Nanobody side chains at the strand edge of a late competence protein

How does a nanobody hold on to a surface that is partly greasy and partly charged? That is the problem posed by our target, a late competence protein from Bacillaceae, or possibly one domain of it. The site offers a strand with backbone groups available for hydrogen bonding, hydrophobic side chains along it, and acidic groups nearby that are costly to take out of water without a partner.

The target sequence is: MSSTTITPQEAELIAKQVKEQLILAQHVAIAHNRNVHIRVDQDTKEFRIRFAIGGDYLVVPFQHSSMLFERMTIFPNSIYFLPNGHPGVSGSFSLRIGDHKYQYTVYLGKGMVAYRKM

The starting nanobody is: QVQLQESGGGLVQPGGSLRLSCAASGFSLSDAGMSWVRQAPGEGREWVSYISSTGKNTYYADSVKGRFTIARDNVKNTLYLLMDSLKSDDTAVYYCARPLAIIVGSPSGSGVLVWGQGTQVTVSS

Structure prediction before any mutation:
């Protein structure tokens, strides 16, 4: 705890931002009529939204050094959105921020992303 | 306290070179992706370049590609911008910044966590 101190309020803001980045990726796929892929690089500490061809669209540096994405049923790098905005996979992953942990769920049928604190 | 301090600006002739430095204090650059942003007189801010915390990923605005190089020295906690083949259009105040996000190939309009004080670069023909 002491080496990666973060308040619950700060962690929640970061968690919400990650949901918004996933929703943005969905909108980018629609707006550009292209597949859009999620790429989390834990070595460079970046969340990226990218086209399969043409490279990165958005680069979001991790906002806290303690951020760690973990597989539950999927890892975020499996996530992509089709040109109609529907996700190509469904499943859950978690994000750890200091002492706080959040579960994200991607739903095929609704095209929705939700999260909750664990 | 978190601070960013730019230096190395000045007056240079077209075709010239400069190296800008940005000393960080109050946080470790090894934990942060960093940008350079510039603001020309009477204009909005323009994103120039981004480098990931490890230096593995670098990105440049089209207007500076091939002429500018972003670099970092995590031991000295310092960010650099090496500018070659300077043009009058490069005249601006240059800021280092810790960004919330960057859109590759486009000016950033979004938030910045930490700004520096800026250093003036003037390219005069």
């Amino acid at each position: 705890m002491s080496s990666t101190t973060i308040t619950p309020q700060e962690a929640e803001l970061i968690a919400k931002q990650v949901k918004e980045q996933l929703i943005l990726a969905q909108h980018v796929a629609i707006a550009h009529n292209r597949n859009v892929h999620i790429r989390v690089d834990q070595d460079t500490k970046e969340f990226r939204i990218r086209f399969a061809i043409g490279g990165d669209y958005l680069v979001v540096p991790f906002q806290h050094s303690s951020m760690l994405f973990e597989r539950m049923t999927i890892f975020p790098n499996s996530i992509y959105f089709l040109p109609n905005g529907h996700p190509g996979v469904s499943g859950s992953f978690s994000l750890r921020i200091g002492d706080h942990k959040y579960q994200y769920t991607v739903y095929l049928g609704k095209g929705m992303v939700a999260y909750r604190k664990m | 306290q978190v601070q960013l301090q730019e230096s190395g600006g000045g007056l240079v002739q077209p075709g010239g070179s400069l190296r800008l430095s940005c000393a960080a204090s109050g946080f470790s650059l090894s934990d942060a992706g960093m940008s350079w942003v510039r603001q020309a007189p009477g204009e909005g801010r323009e994103w120039v370049s981004y480098i990931s915390s490890t230096g593995k990923n670098t990105y440049y605005a089209d207007s500076v590609k091939g002429r500018f190089t972003i670099a970092r020295d995590n031991v000295k906690n310092t960010l650099y911008l090496l500018m070659d083949s300077l043009k009058s259009d490069d005249t601006a105040v240059y800021y280092c910044a810790r960004p919330l996000a960057i859109i590759v190939g486009s000016p950033s309009g979004s938030g910045v966590l930490v700004w520096g004080q800026g250093t003036q670069v003037t390219v005069s023909s």

Every structure and every change in binding here comes from prediction, not measurement. Residues are numbered sequentially along each chain, without an antibody numbering scheme.

In the starting model, the binder's CDR3 loop lies along a target strand, with Ile102 and Val104 making backbone hydrogen bonds to the target's Val59 and Tyr57. From CDR2, Tyr50 and Asn57 hydrogen-bond to the target's Glu46, and Tyr59 to its Asp56. This design is our first reference. Each variant makes one swap in the current reference and replaces it only if predicted binding improves.

We begin with isoleucine 102 to leucine in CDR3, and computed binding goes down sharply. The backbone hydrogen bond to the target's Val59 survives, but the side chain no longer rests against that valine, and a new contact between the binder's Ile103 and the target's Leu58 does not compensate. Since leucine and isoleucine are isomers, the position of the branch is probably what matters.

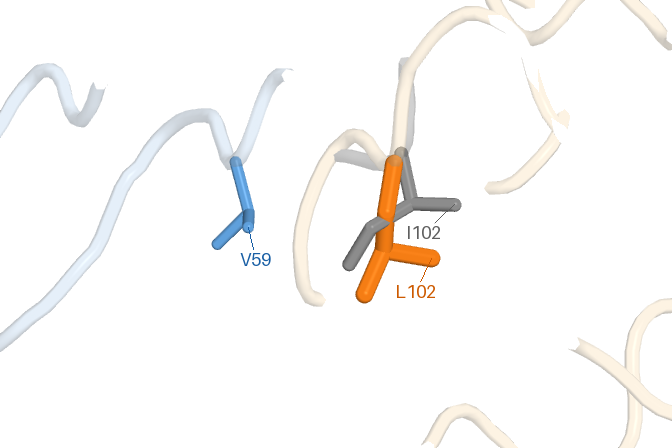
Isoleucine 102 to leucine beside the target's Val59, with the old side chain in gray, the new one in orange and the target in blue. In every panel, a dashed line is a polar contact in that particular model; a bond that most other predictions lack is treated as absent in the text.

Serine 53 to methionine, in CDR2, leaves predicted binding about the same. Serine hydrogen-bonds to the backbone of the target's Thr44, whereas methionine lies against its Lys45 and Phe62. The binder's neighboring Thr54 also picks up contacts with the target's Asp43 and Thr44. The gains and the loss appear to cancel.

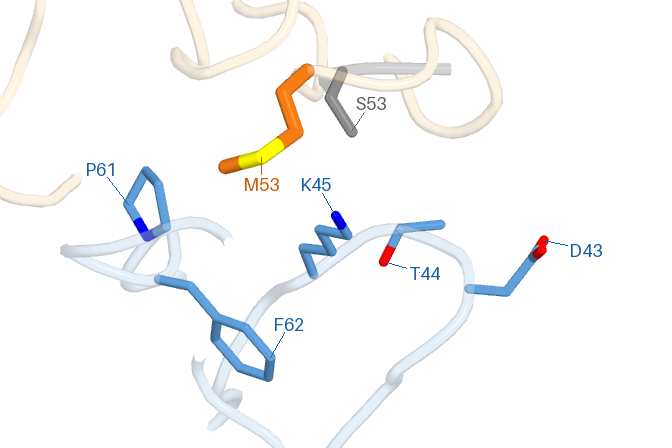
Serine 53 to methionine, with the target's Asp43, Thr44, Lys45, Pro61 and Phe62.

With leucine 113 to isoleucine, in CDR3, predicted binding is essentially unchanged. Either residue only grazes the target's Gln63, so moving the branch here presumably has little fit to disturb.

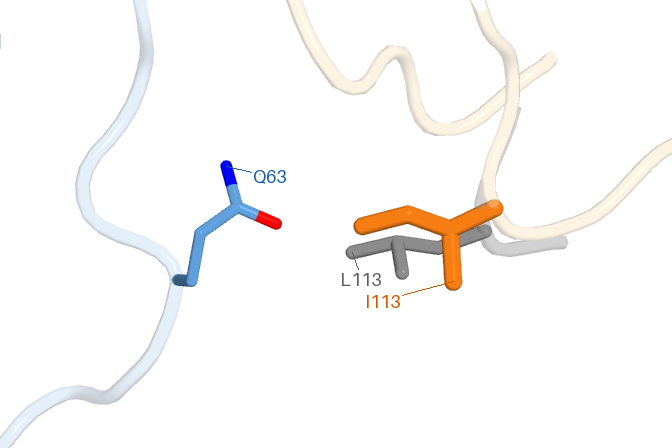
Leucine 113 to isoleucine near the target's Gln63.

Next is alanine 101 to leucine, also in CDR3, and computed binding holds level. Alanine touches the target's Leu58 and Val60, while leucine keeps only the Leu58 contact. The extra carbons suit a hydrophobic patch in principle, but they find no new partner.

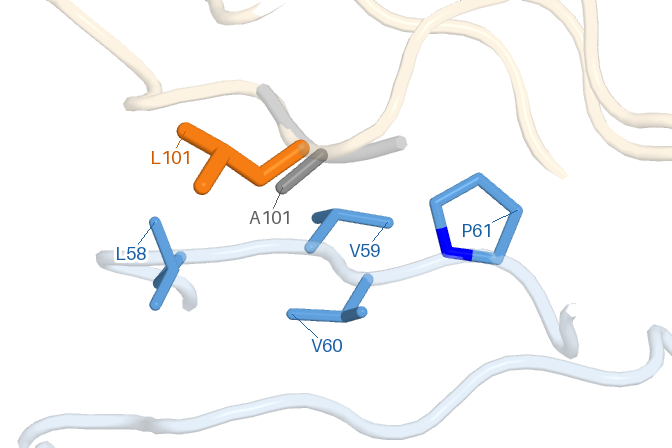
Alanine 101 to leucine along the target's strand from Leu58 to Pro61.

Swapping threonine 54 to asparagine in CDR2 improves predicted binding. Threonine only brushes the target loop at Asp43 and Thr44. Asparagine hydrogen-bonds to both the backbone and the side chain of Asp43, and it sits against Thr44. Its amide reaches farther than threonine's hydroxyl and has two hydrogens to donate, which likely suits this acidic loop. The Asn54 variant becomes the reference.

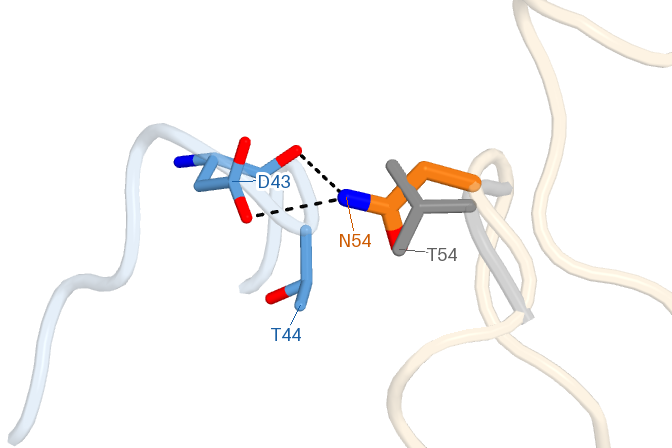
Threonine 54 to asparagine beside the target's Asp43 and Thr44.

Next door, serine 53 to alanine makes no real difference to predicted binding. The hydrogen bond to the target's Thr44 backbone gives way to a contact with its Lys45. The target's Asp43 side chain also loses a hydrogen bond from the binder's Asn54 and a salt bridge with the binder's Lys56. The contacts do not explain why these losses are tolerated.

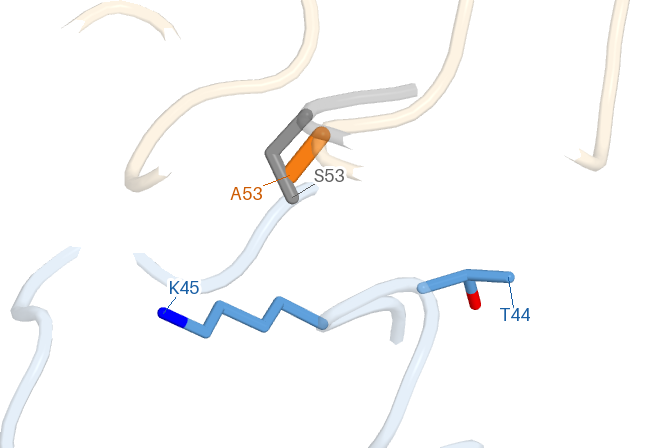
Serine 53 to alanine, with the target's Thr44 and Lys45.

Tyrosine 50 to lysine, in CDR2, is computed to be strongly unfavorable. Tyrosine does two jobs: its hydroxyl hydrogen-bonds to the target's Glu46, and its ring lies against Glu46, Val59 and Pro61. Lysine might seem a natural partner for glutamate, but the model cannot place this variant on the target reliably, so we have no new contacts to read. Plausibly, a flexible charged chain cannot stand in for the ring.

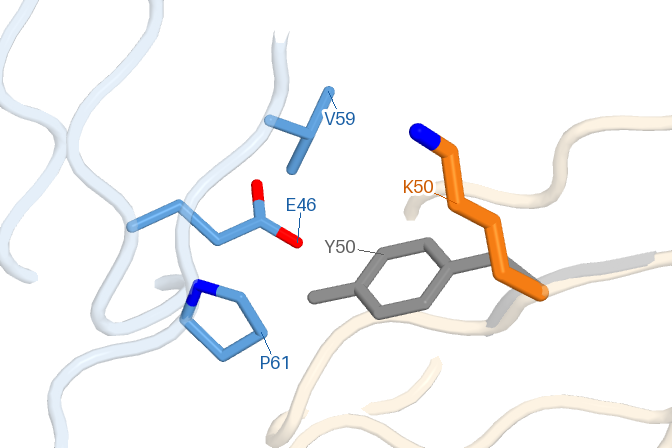
Tyrosine 50 to lysine, overlaid on the reference's pose, with the target's Glu46, Val59 and Pro61.

With alanine 101 to phenylalanine in CDR3, computed binding goes up. In the current reference alanine contacts the target's Leu58, and so does phenylalanine, so the partners alone do not explain the gain. A broad, flat ring may cover that leucine better. Hydrophobic bulk as such seems insufficient, given that leucine made no difference in the earlier background. Phe101 joins Asn54 in the reference.

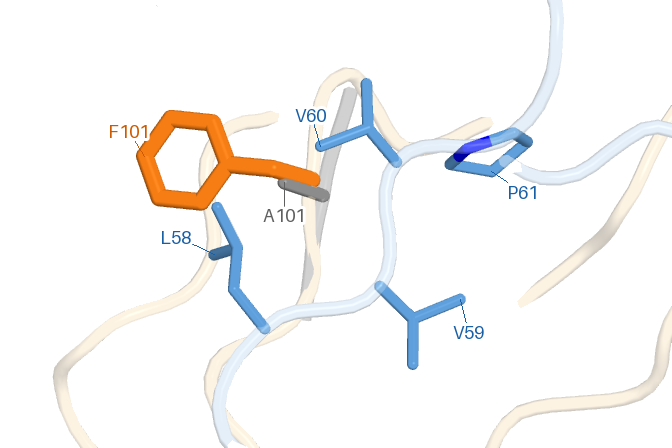
Alanine 101 to phenylalanine along the target's strand from Leu58 to Pro61.

Now take tyrosine 50 to valine, where predicted binding is greatly reduced. Valine makes no lasting contact with the target, so the hydrogen bond to Glu46 and the packing against Glu46, Val59 and Pro61 all go. The binder's Asn54 also loses its bond to the target's Asp43 side chain. Valine is hydrophobic, but it has no hydroxyl and is apparently too short to reach.

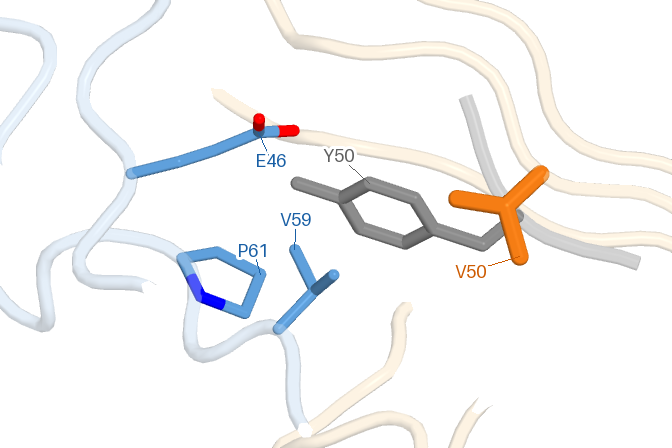
Tyrosine 50 to valine, with the target's Glu46, Val59 and Pro61.

In CDR3, isoleucine 103 to tryptophan is computed to be unfavorable. Isoleucine leans on the target's Tyr57, and tryptophan reaches both Tyr57 and Leu58, so lost contact is not the explanation. The large indole may be awkward to accommodate between two residues whose backbones pair with the strand. Touching more of the target does not guarantee a better design.

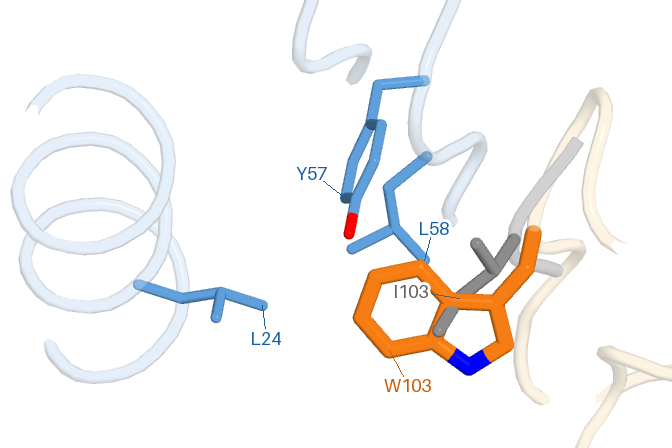
Isoleucine 103 to tryptophan, with the target's Leu24, Tyr57 and Leu58.

Over in CDR1, aspartate 31 to glutamate leaves computed binding about where it was. Both residues touch the target's Ser65. The starting model had a salt bridge from Asp31 to the target's Lys45, but neither acid makes it in this background. With the same charge and the same partner, an extra methylene seems to matter little.

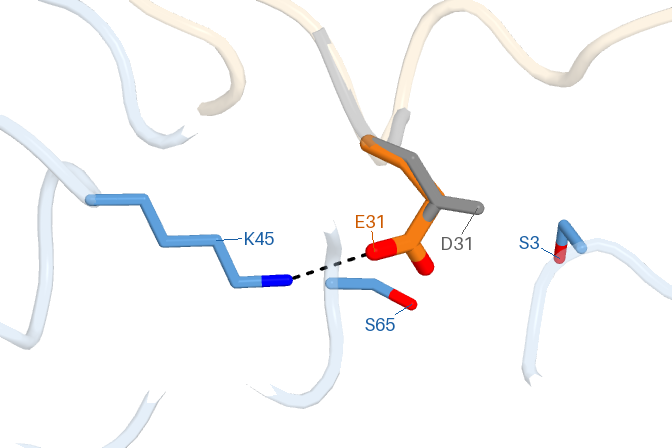
Aspartate 31 to glutamate, with the target's Ser3, Lys45 and Ser65.

For asparagine 57 to tyrosine, in CDR2, predicted binding is reduced. The asparagine's hydrogen bond to the target's Glu46 is exchanged for packing against its Thr44 and Arg48. The effects spread along the binder loop: Asn54 loses its hydrogen bonds to the target's Asp43, and Lys56 gives up its salt bridge there while settling against Thr44. The ring appears to disrupt a polar network worth more than the packing it adds.

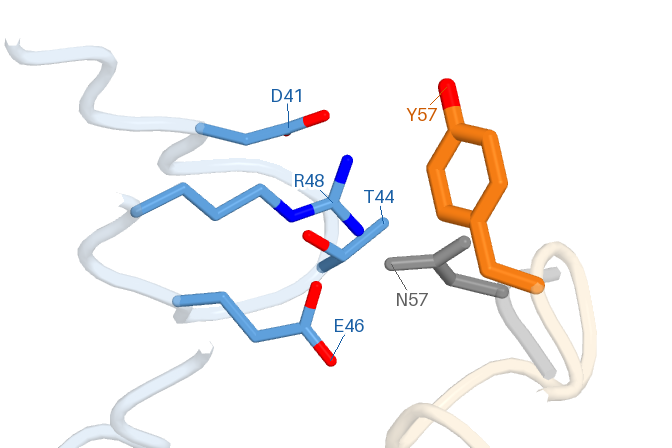
Asparagine 57 to tyrosine, with the target's Asp41, Thr44, Glu46 and Arg48.

Serine 110 to valine, in CDR3, is computed to be favorable. Neither residue stays in contact with the target, but elsewhere in the loop Ile102 regains the packing against the target's Val59 that it had in the starting model. Valine restricts the backbone more than serine does, so it may steady CDR3 in a suitable shape, although that is only an inference. The reference now carries Asn54, Phe101 and Val110.

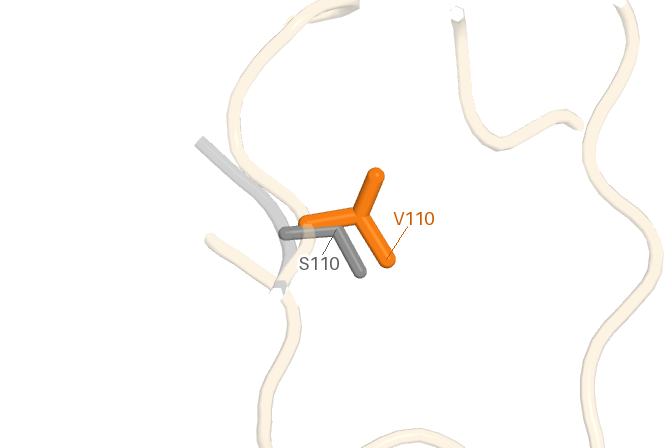
Serine 110 to valine, with no target residue close enough to be drawn.

With serine 53 to tyrosine in CDR2, predicted binding is effectively unchanged. In this reference serine only skims the target's Thr44 and Lys45. Tyrosine presses against both and hydrogen-bonds to the backbone of Asp43. Meanwhile the binder's Asp31 leaves the target's Ser65, and its Asn54 loses the bond to the Asp43 side chain. As with methionine and alanine, contacts are rearranged without a net gain.

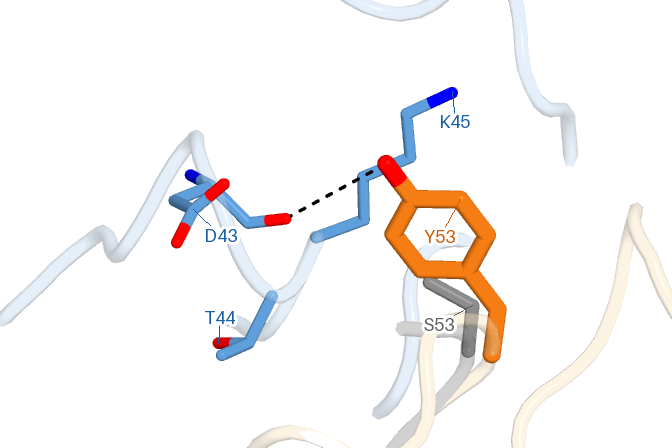
Serine 53 to tyrosine, with the target's Asp43, Thr44 and Lys45.

Changing leucine 100 to tryptophan in CDR3 sends computed binding down. Leucine has only glancing contact with the target's Val59, Val60, Pro61 and Gln63. Tryptophan is just as loosely engaged and no longer reaches Val59. These contacts say little about the cause, though the indole may be adding bulk where it has no surface to settle on.

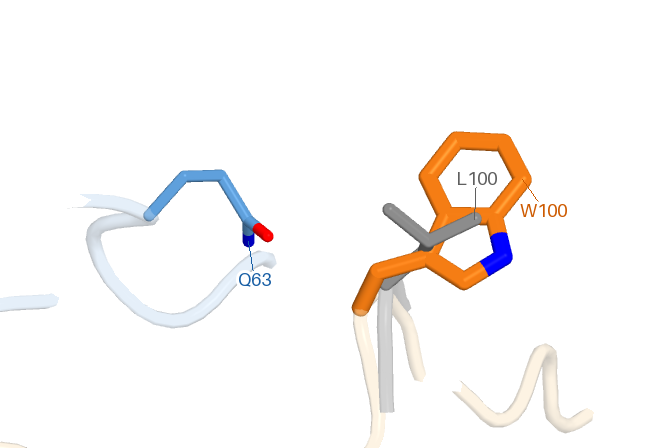
Leucine 100 to tryptophan near the target's Gln63.

Further along CDR3, valine 104 to tyrosine reduces predicted binding by a wide margin. The backbone hydrogen bond to the target's Tyr57 remains, but valine's packing against Asp56 and Tyr57 is gone, and the binder's Ile102 side chain comes away from the target's Val59. As at position 102, backbone pairing seems insufficient without a compact side chain that fits beside it.

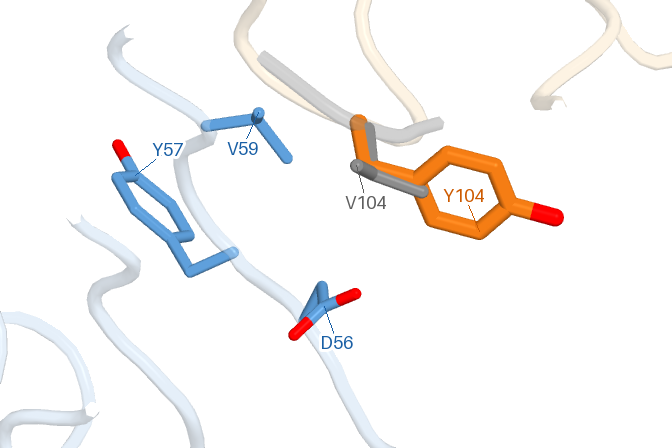
Valine 104 to tyrosine, with the target's Asp56, Tyr57 and Val59.

With tyrosine 50 to glutamate in CDR2, computed binding falls steeply. Tyrosine engages the target's Glu46, Val59 and Pro61, whereas the glutamate variant yields no trustworthy bound structure. Repulsion from Glu46 could contribute. But lysine and valine also fare badly here, so the likelier common cause is the loss of tyrosine's combined ring and hydroxyl.

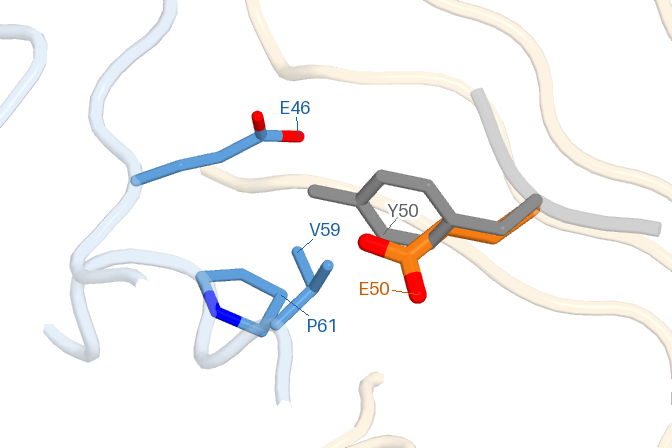
Tyrosine 50 to glutamate, with the target's Glu46, Val59 and Pro61.

The best design of the series therefore carries threonine 54 to asparagine, alanine 101 to phenylalanine and serine 110 to valine. Its predicted binding is greatly improved over the start, and its interface is modelled with confidence.

Its sequence is: QVQLQESGGGLVQPGGSLRLSCAASGFSLSDAGMSWVRQAPGEGREWVSYISSNGKNTYYADSVKGRFTIARDNVKNTLYLLMDSLKSDDTAVYYCARPLFIIVGSPSGVGVLVWGQGTQVTVSS

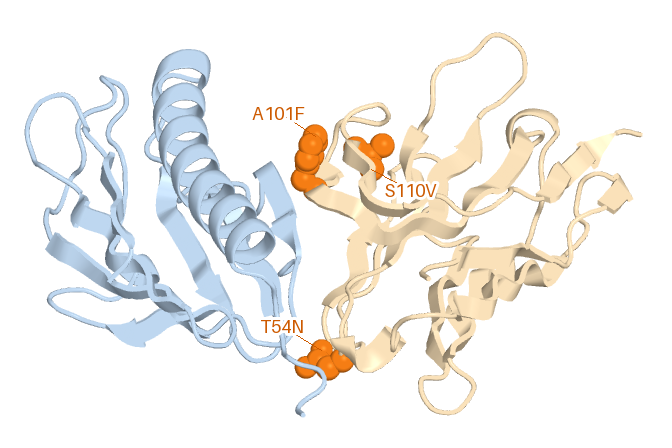
The whole final complex, with the target in pale blue, the binder in pale orange and the side chains that differ from the start as orange spheres.

So what does this target want from a binder? Along its strand, the predictions favor backbone pairing supported by compact, beta-branched side chains: the binder's Ile102 against the target's Val59, and its Val104 against the target's Asp56 and Tyr57. Beside them, they favor phenylalanine at binder position 101, over the target's Leu58, and isoleucine at 103. Valine is preferred to serine at 110, perhaps because it supports the loop.

On the acidic side, the predictions favor tyrosine at binder position 50, where it spans the target's Glu46, Val59 and Pro61. Around it they favor small amides, with the binder's Asn57 bonding to Glu46 and its Asn54 to Asp43. The binder's Lys56, Tyr59 and Arg98 add modelled polar contacts to the target's Asp43, Asp56 and Gln63 backbone, respectively, though no variant tests them directly. Binder positions 31, 53 and 113 tolerate the swaps tried but gain nothing from them.

The predictions argue against replacing the binder's Tyr50, moving the branch at 102, or putting large aromatic rings at 57, 100, 103 or 104. They favor side chains that fit closely along the target's strand while leaving the hydrogen bonds to its acidic groups in place.